# A helical minibinder against a Clostridia DUF86 protein

The starting design is an 86-residue minibinder that lays its first and fourth helices against a helical face of its target, a DUF86 domain-containing protein from Clostridia. Nothing here comes from measurement; structures and outcomes alike are predictions.

Target sequence: MDEKLLTQIRFLKKYLNLLKDMAQKSKKEYLEDFIYKGAVERYLQLAIECCINIGNRIISLEQFKYDLTPPETYAEVFEKLQKIGLIEENLSTKLKTMTQFRNKLVHVYWEIDDAVVYDILQNNLKDIEEFLKIAIKYVQSEGK

Starting binder: QSVLQRIFLIMIKLIGKFLYENNFNVSAAQRKKYAQEYLAVLKEEAEKDPEIKEYLEDPQLVKELKDEFEDLALNLQEFAQDLAAQ

Predicted complex (target, then binder):
Amino acid sequence: MDEKLLTQIRFLKKYLNLLKDMAQKSKKEYLEDFIYKGAVERYLQLAIECCINIGNRIISLEQFKYDLTPPETYAEVFEKLQKIGLIEENLSTKLKTMTQFRNKLVHVYWEIDDAVVYDILQNNLKDIEEFLKIAIKYVQSEGK
Amino acid sequence: QSVLQRIFLIMIKLIGKFLYENNFNVSAAQRKKYAQEYLAVLKEEAEKDPEIKEYLEDPQLVKELKDEFEDLALNLQEFAQDLAAQ
Repeated sequence: MDEKLLTQIRFLKKYLNLLKDMAQKSKKEYLEDFIYKGAVERYLQLAIECCINIGNRIISLEQFKYDLTPPETYAEVFEKLQKIGLIEENLSTKLKTMTQFRNKLVHVYWEIDDAVVYDILQNNLKDIEEFLKIAIKYVQSEGK
Repeated sequence: QSVLQRIFLIMIKLIGKFLYENNFNVSAAQRKKYAQEYLAVLKEEAEKDPEIKEYLEDPQLVKELKDEFEDLALNLQEFAQDLAAQ
């Protein structure tokens, strides 16, 4: 099994578990705690980056089989995974939206609405978890 | 609460204390020093929490906790400084 994929999967599992626990805080308590909000944002960024890194590695491993070129953007990572049938259109669209959110976290995080981040924490971790499950199945089939 | 959540809550509590006491203005050397203080607190908690004790027996996990403390402290400091500049 690929060591780079296993490493990213282990980190993504950890970040996702932390985020699920952090999602248990009420909206009022969340909005009042600067340190907690910053931690949520950082772990969301790291989780999304793990998804991008996993996607890039899979594209690299599959590039000759499907005649793929390297992605030029983070969103293109998930477009190529959809093209080869690894993820469906609905998940691809949600993950591409998450890359746009990640870009805001990195470049303009002072403009981010805390309530939007809380909403993502409540409603969109399931999309990351779905991708994690696909990645686990991929690496298990690779080792056969 | 999972062992990971308990370890994490101690981390953010200490990062908060550390940053507020220093007005969000700390050096890389200070972050490294405070990460070691975090690990010392976890070792004290391990005396009464067998799951934390087991977690700390893996040197790779201990290194990751120290690195994560330093990373999060830096990011929160930069976030606060950038907000003040806005």

Binder helix 1 brings Leu4, Phe8 and Ile12 against a hydrophobic patch that includes target Leu18, Met22, Ile35 and Tyr43. Helix 4 runs from the target's basic Arg10 and Lys14, past Arg42, to its aromatic Phe34, Tyr109 and Trp110. Every swap is in the binder, and each mutant is compared with the parent, the best design up to that point.

## The hydrophobic patch and the face of helix 4

The first mutant pairs p.Phe8Lys with p.Asn75Ser, and predicted binding is far weaker. In the parent, Phe8 nestles among target Leu18, Met22, Ala39 and Tyr43, while Asn75 leans on target Arg42. The mutant has no reliable placement. Burying a lysine is a plausible cause, but the swaps are not separated.

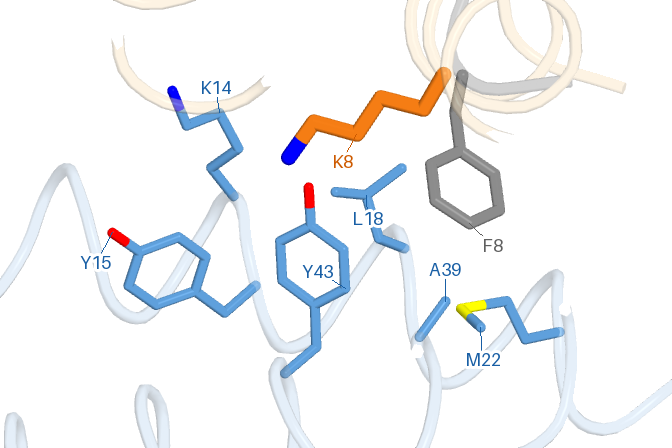
The p.Phe8Lys swap laid onto the parent's pose, with the old side chain gray, the new one orange, and target residues including Leu18, Met22, Ala39 and Tyr43 blue. Here and below, any dashes link polar atoms that lie close in one sampled model; the discussion ignores those that don't recur across predictions.

With p.Phe79Arg, predicted affinity rises. Phe79, on helix 4, lies against target Phe34 and Tyr109. Arginine keeps the Tyr109 contact and adds a salt bridge to target Glu41, probably because its long stem can pack while its tip reaches the acid. This mutant becomes the parent.

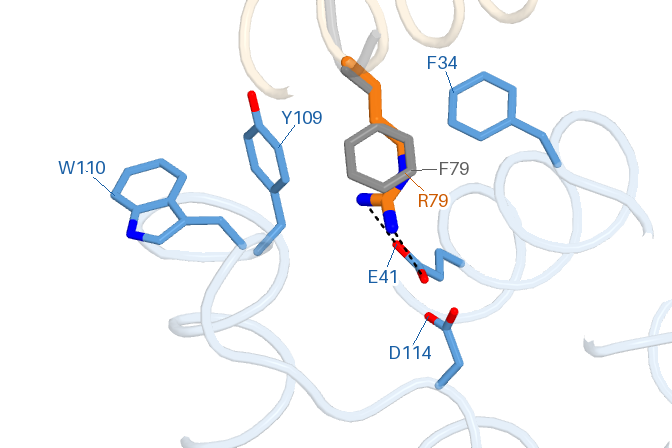
The p.Phe79Arg swap among target Phe34, Glu41, Tyr109 and Trp110.

Combining p.Ser2Lys and p.Arg79Trp makes the design much less likely to bind, by the model. The swaps remove the serine that hydrogen-bonds to target Asp21 and the arginine that pairs with target Glu41. No trustworthy complex emerges, and either loss could be responsible.

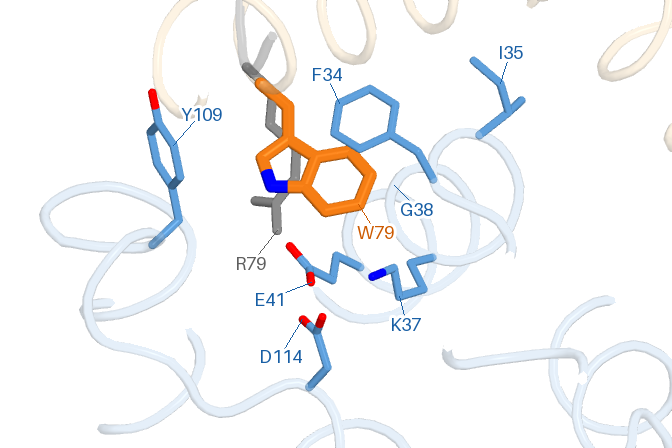
The p.Arg79Trp swap overlaid on the parent's pose, near target Phe34, Glu41 and Tyr109.

The pair p.Glu64Met and p.Leu76Tyr is computed to be strongly unfavorable. On helix 4, Glu64 bridges target Arg10 and Lys14, and Leu76 fits against target Ile35 and Gly38. Methionine lacks the charge and tyrosine may be too large, though the mutant's position is too uncertain to check either idea.

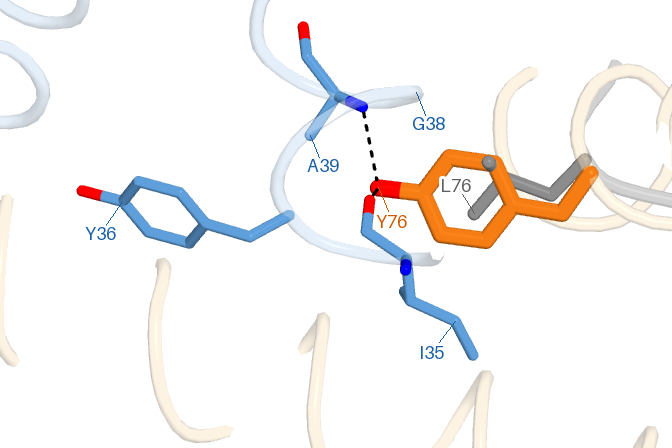
The p.Leu76Tyr swap beside target Ile35, Tyr36, Gly38 and Ala39.

Predicted binding is essentially unchanged by p.Phe8Val with p.Glu78Ala. Valine touches target Leu18 and Tyr43, as Phe8 does in this parent, and position 78 only grazes target Tyr109 either way. A smaller hydrophobic residue seems acceptable at position 8, but the parent is kept.

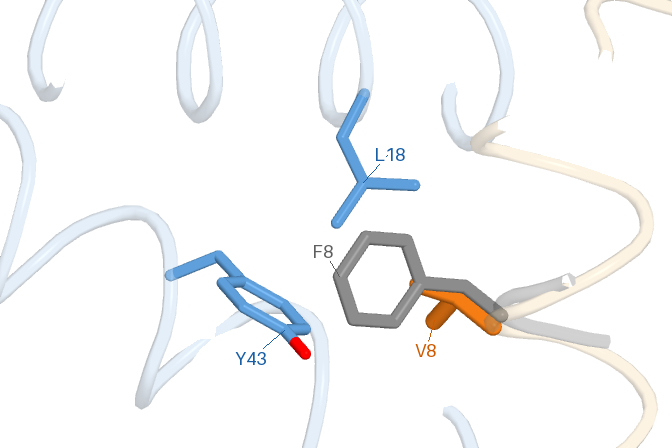
The p.Phe8Val swap with target Leu18 and Tyr43.

## The aromatic end of the site

On its own, p.Asp82Tyr leaves predicted affinity about level. Late in helix 4, Asp82 touches and hydrogen-bonds to target Tyr109. Tyrosine gives up that bond but rests against both Tyr109 and Trp110, apparently an even trade, and the parent stays.

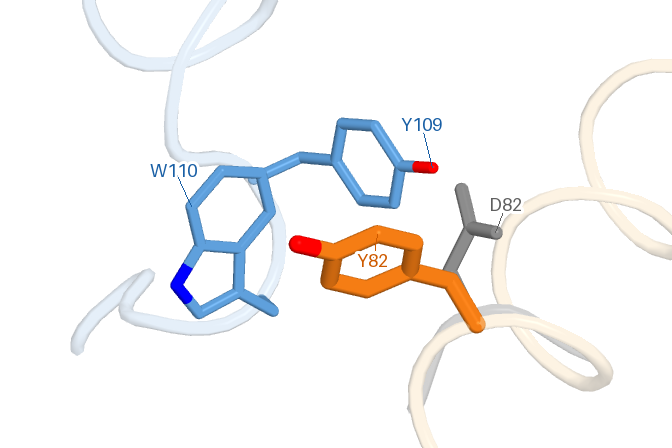
The p.Asp82Tyr swap with target Tyr109 and Trp110.

Predicted affinity falls with p.Ala80Leu. Ala80 sits against target Phe34, which leucine hardly reaches. Binder Tyr20 also loses target Ile35, and binder Phe24 loses both Phe34 and Ile35, suggesting that the extra bulk displaces its neighbors.

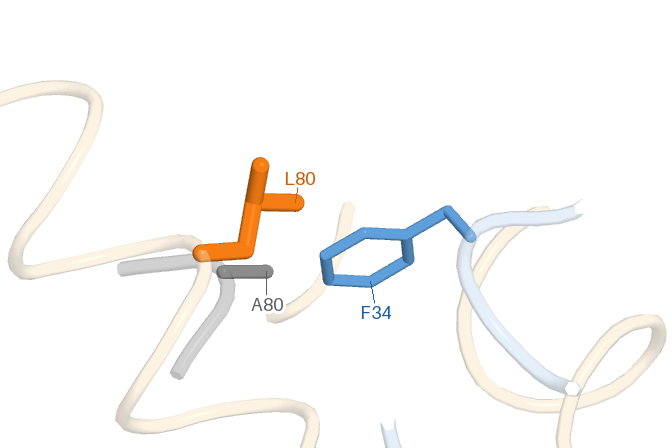
The p.Ala80Leu swap next to target Phe34.

At the same position, p.Ala80Val gives far weaker predicted binding. Valine still meets target Phe34, and the only contact lost is distant, between binder Glu64 and target Phe11. That does not explain so large a drop. A beta-branched residue may fit this stretch of helix poorly, and Ala80 is retained.

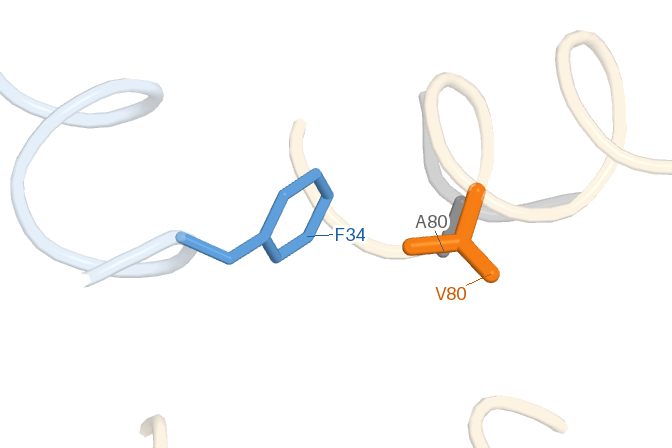
The p.Ala80Val swap next to target Phe34.

## The basic patch and the surface around target Ile35

The mutant carrying p.Glu68Ser and p.Glu78Gln is far less likely to bind, by the model. Glu68, on helix 4, forms a salt bridge with target Lys14, whereas serine merely brushes target Tyr43. Position 78 stays marginal. Binder Glu64 also loses target Arg10, and new contacts from binder Asp58 to Arg10 and Leu61 to Lys14 evidently do not compensate.

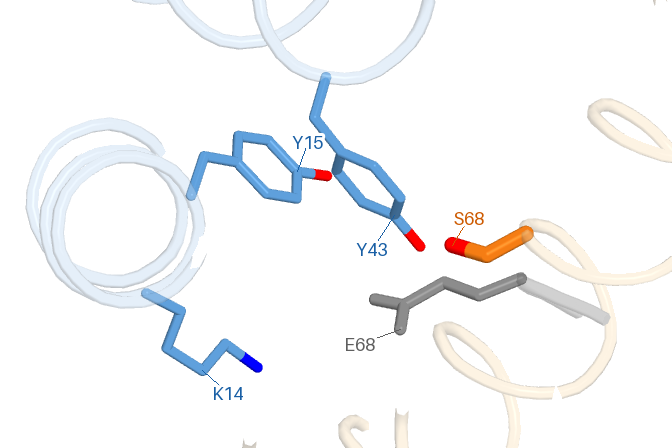
The p.Glu68Ser swap with target Lys14, Tyr15 and Tyr43.

In helix 1, p.Gln5His with p.Ile12Gln is computed to be unfavorable. Histidine preserves the contact with target Asp21, while position 12 shifts from target Ile35 to Ala39. Binder Glu78 gains a backbone hydrogen bond with target Tyr109. A polar residue on the hydrophobic patch may be the cost, though histidine cannot be excluded.

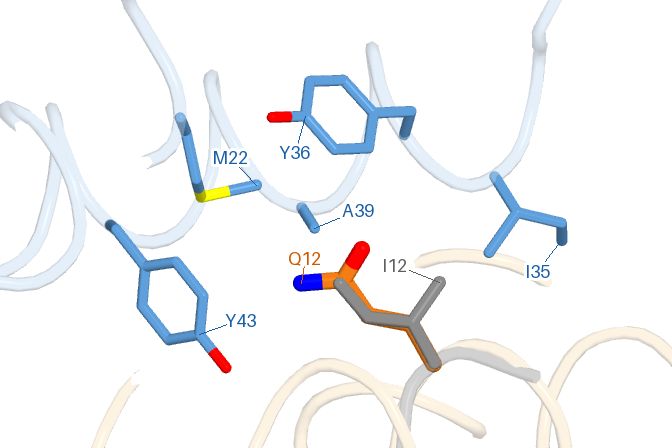
The p.Ile12Gln swap among target Met22, Ile35, Tyr36 and Ala39.

With p.Glu68Val, predicted affinity falls sharply. Valine lies against target Tyr43 but cannot pair with Lys14. Binder Glu64 again loses target Arg10, and Asp82 no longer rests on target Tyr109. Both mutants lacking Glu68 fare badly, which points to a need for its charge.

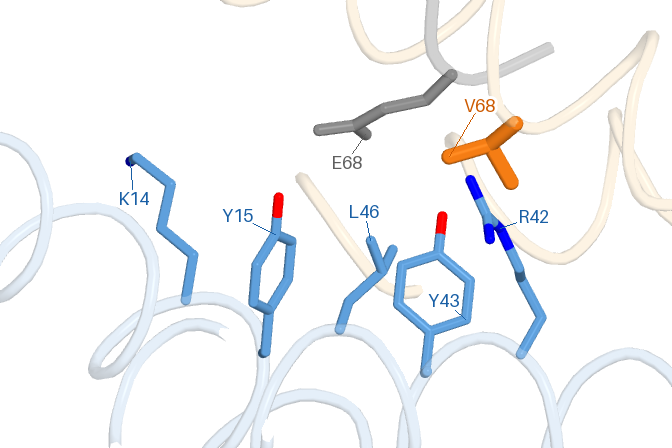
The p.Glu68Val swap near target Lys14, Arg42 and Tyr43.

The swap p.Asn75Ala is computed to be roughly neutral. Alanine contacts target Arg42 as asparagine does, so the amide seems dispensable. Binder Leu83 and Gln86 pick up target Phe34 and Trp110, respectively, without evident benefit, and the swap is not kept.

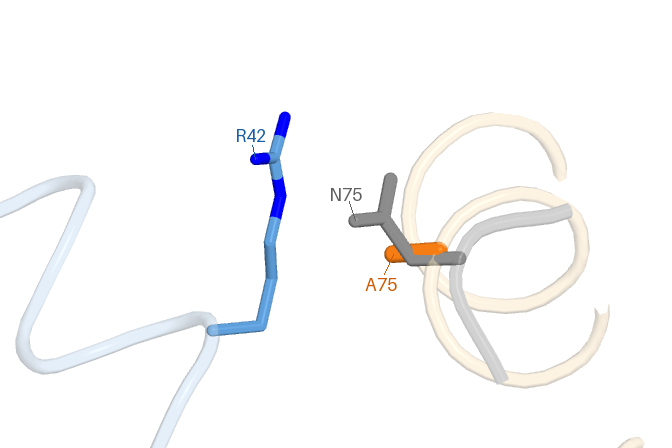
The p.Asn75Ala swap beside target Arg42.

Together, p.Leu72Tyr and p.Arg79Met make predicted binding much weaker. Leu72, in the middle of helix 4, fits against target Ala39 and Arg42, where tyrosine could be crowded. Methionine cannot reproduce the Arg79 salt bridge to target Glu41. With no dependable pose, both explanations remain conjecture.

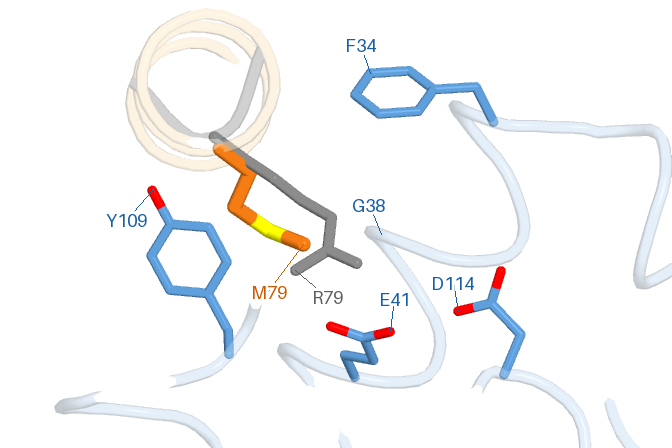
The p.Arg79Met swap placed on the parent's pose, near target Phe34, Glu41 and Tyr109.

For p.Leu19Val, the computed effect is strongly unfavorable. Leu19, in helix 1, only skims target Ile35, and valine makes no lasting target contact. Binder Phe24 loses Ile35, while Leu83 and Gln86 gain target Phe34 and Trp110. These shifts explain little; leucine may instead support the binder's own fold.

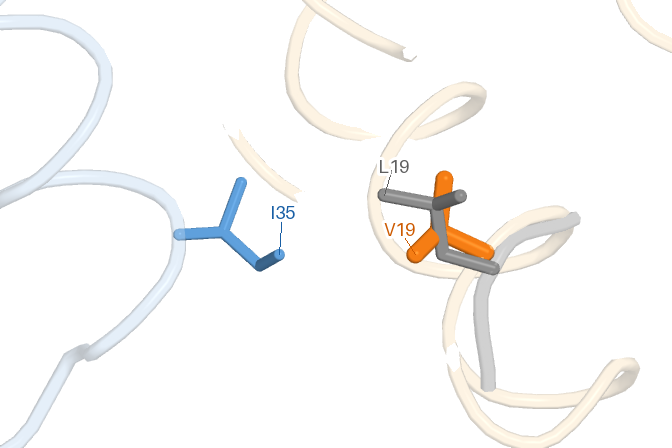
The p.Leu19Val swap near target Ile35.

## Helix 4 along target Arg42

When p.Asn75Val accompanies p.Asp82Tyr, predicted binding is stronger. Valine keeps the contact with target Arg42, and tyrosine again exchanges a hydrogen bond for packing across target Tyr109 and Trp110. Since Tyr82 alone is neutral, the gain appears to need valine, perhaps for its fit against the arginine's nonpolar stem. Whether valine would suffice alone is untested. Both swaps enter the parent.

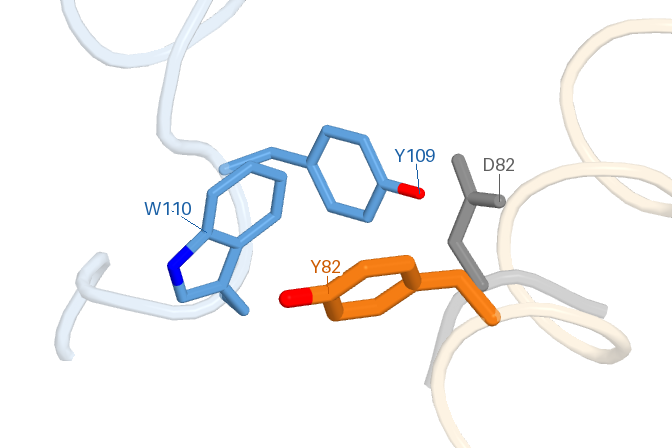
The p.Asp82Tyr swap in the double mutant, with target Tyr109 and Trp110.

Lengthening an acid with p.Asp71Glu makes little difference to predicted affinity. Either residue forms the salt bridge to target Arg42. Binder Val75 loses its Arg42 contact while Glu68 gains a hydrogen bond to target Tyr43, changes that may offset each other. Asp71 stays.

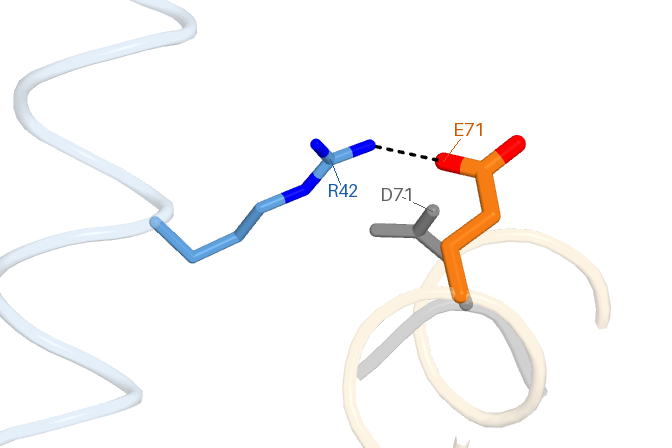
The p.Asp71Glu swap beside target Arg42.

## Around target Tyr36

The p.Gln5Tyr mutant is more likely to bind, by the model. Near the start of helix 1, glutamine touches only target Asp21. Tyrosine also covers target Leu18 and Met22 and hydrogen-bonds to Tyr36, so both its ring and its hydroxyl seem useful. Binder Phe8 gains target Tyr36 and Glu68 bonds to target Tyr43, although Phe24 loses target Ile35. This becomes the parent.

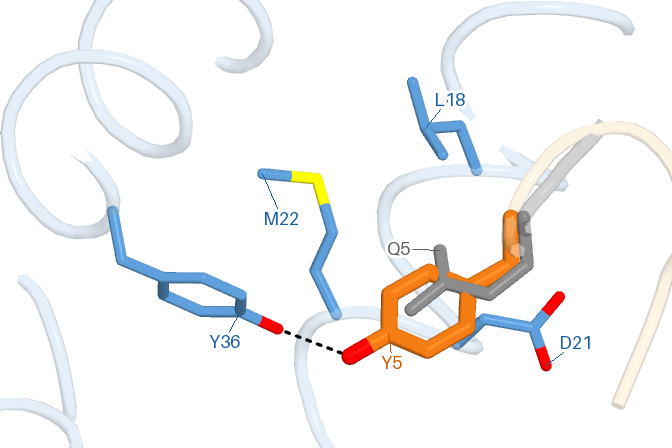
The p.Gln5Tyr swap among target Leu18, Asp21, Met22 and Tyr36.

Predicted binding holds steady with p.Leu76Ile. Both isomers contact target Phe34, Ile35 and Gly38, so either shape apparently fits. Added contacts from binder Phe24 to target Ile35 and from Leu83 to target Phe34 bring no clear advantage, and leucine remains.

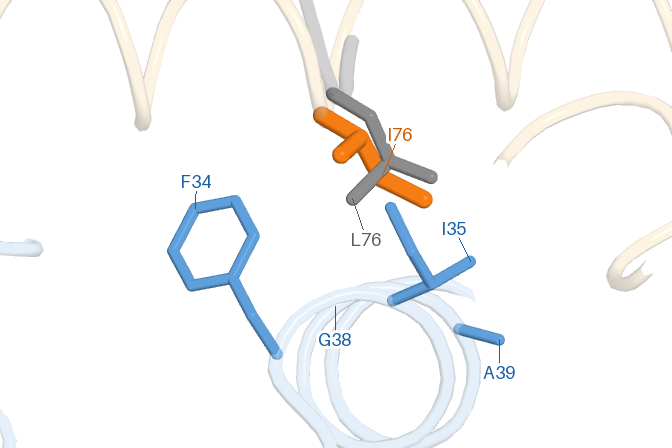
The p.Leu76Ile swap with target Phe34, Ile35, Gly38 and Ala39.

The swap p.Leu9Gln is computed to be about neutral. Neither residue at this helix 1 position makes a persistent target contact, which probably accounts for the tolerance. The parent is unchanged.

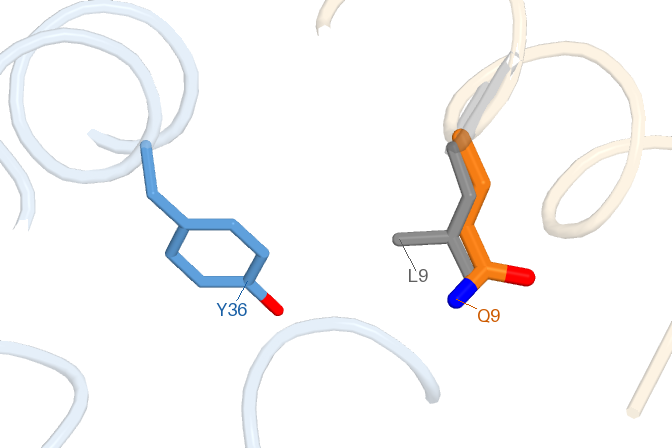
The p.Leu9Gln swap with target Tyr36.

## The whole interface

The best design carries p.Gln5Tyr, p.Asn75Val, p.Phe79Arg and p.Asp82Tyr. Its predicted binding is far stronger than that of the start, and its interface is modelled with confidence.

Final binder: QSVLYRIFLIMIKLIGKFLYENNFNVSAAQRKKYAQEYLAVLKEEAEKDPEIKEYLEDPQLVKELKDEFEDLALVLQERAQYLAAQ

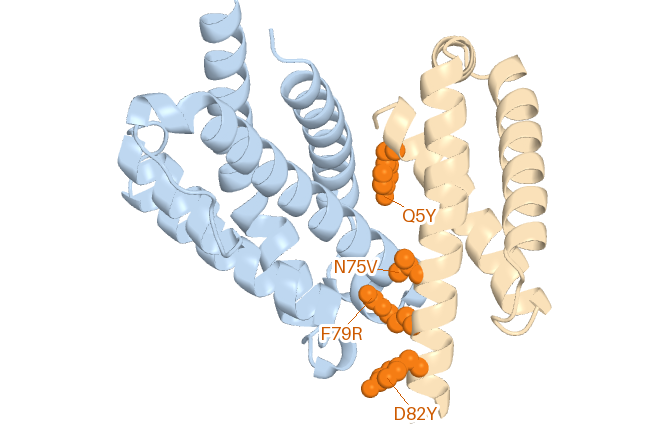
The final complex, with the target pale blue, the binder pale orange, and side chains that differ from the start as orange spheres.

The predictions favor a hydrophobic center with complementary charges along helix 4. Binder acids at 64, 68 and 71 meet target Arg10, Lys14 and Arg42, with the clearest evidence for Glu68 and either acid accepted at 71. At binder position 79, arginine is preferred to phenylalanine and reaches target Glu41.

On the binder's helix 1, the model favors tyrosine at 5 and is consistent with keeping 8 and 12 hydrophobic. On helix 4, the preferred surface has leucine at 72, leucine or isoleucine at 76, a small alanine at 80, and Val75 together with Tyr82.

The predictions argue most directly against removing the charge at binder position 68, enlarging Ala80, or replacing Leu19 with valine. Lysine at 8, glutamine at 12, tyrosine at 72 or 76, and loss of Glu64 or Arg79 also look risky, though each is seen in an unfavorable mutant only alongside another swap.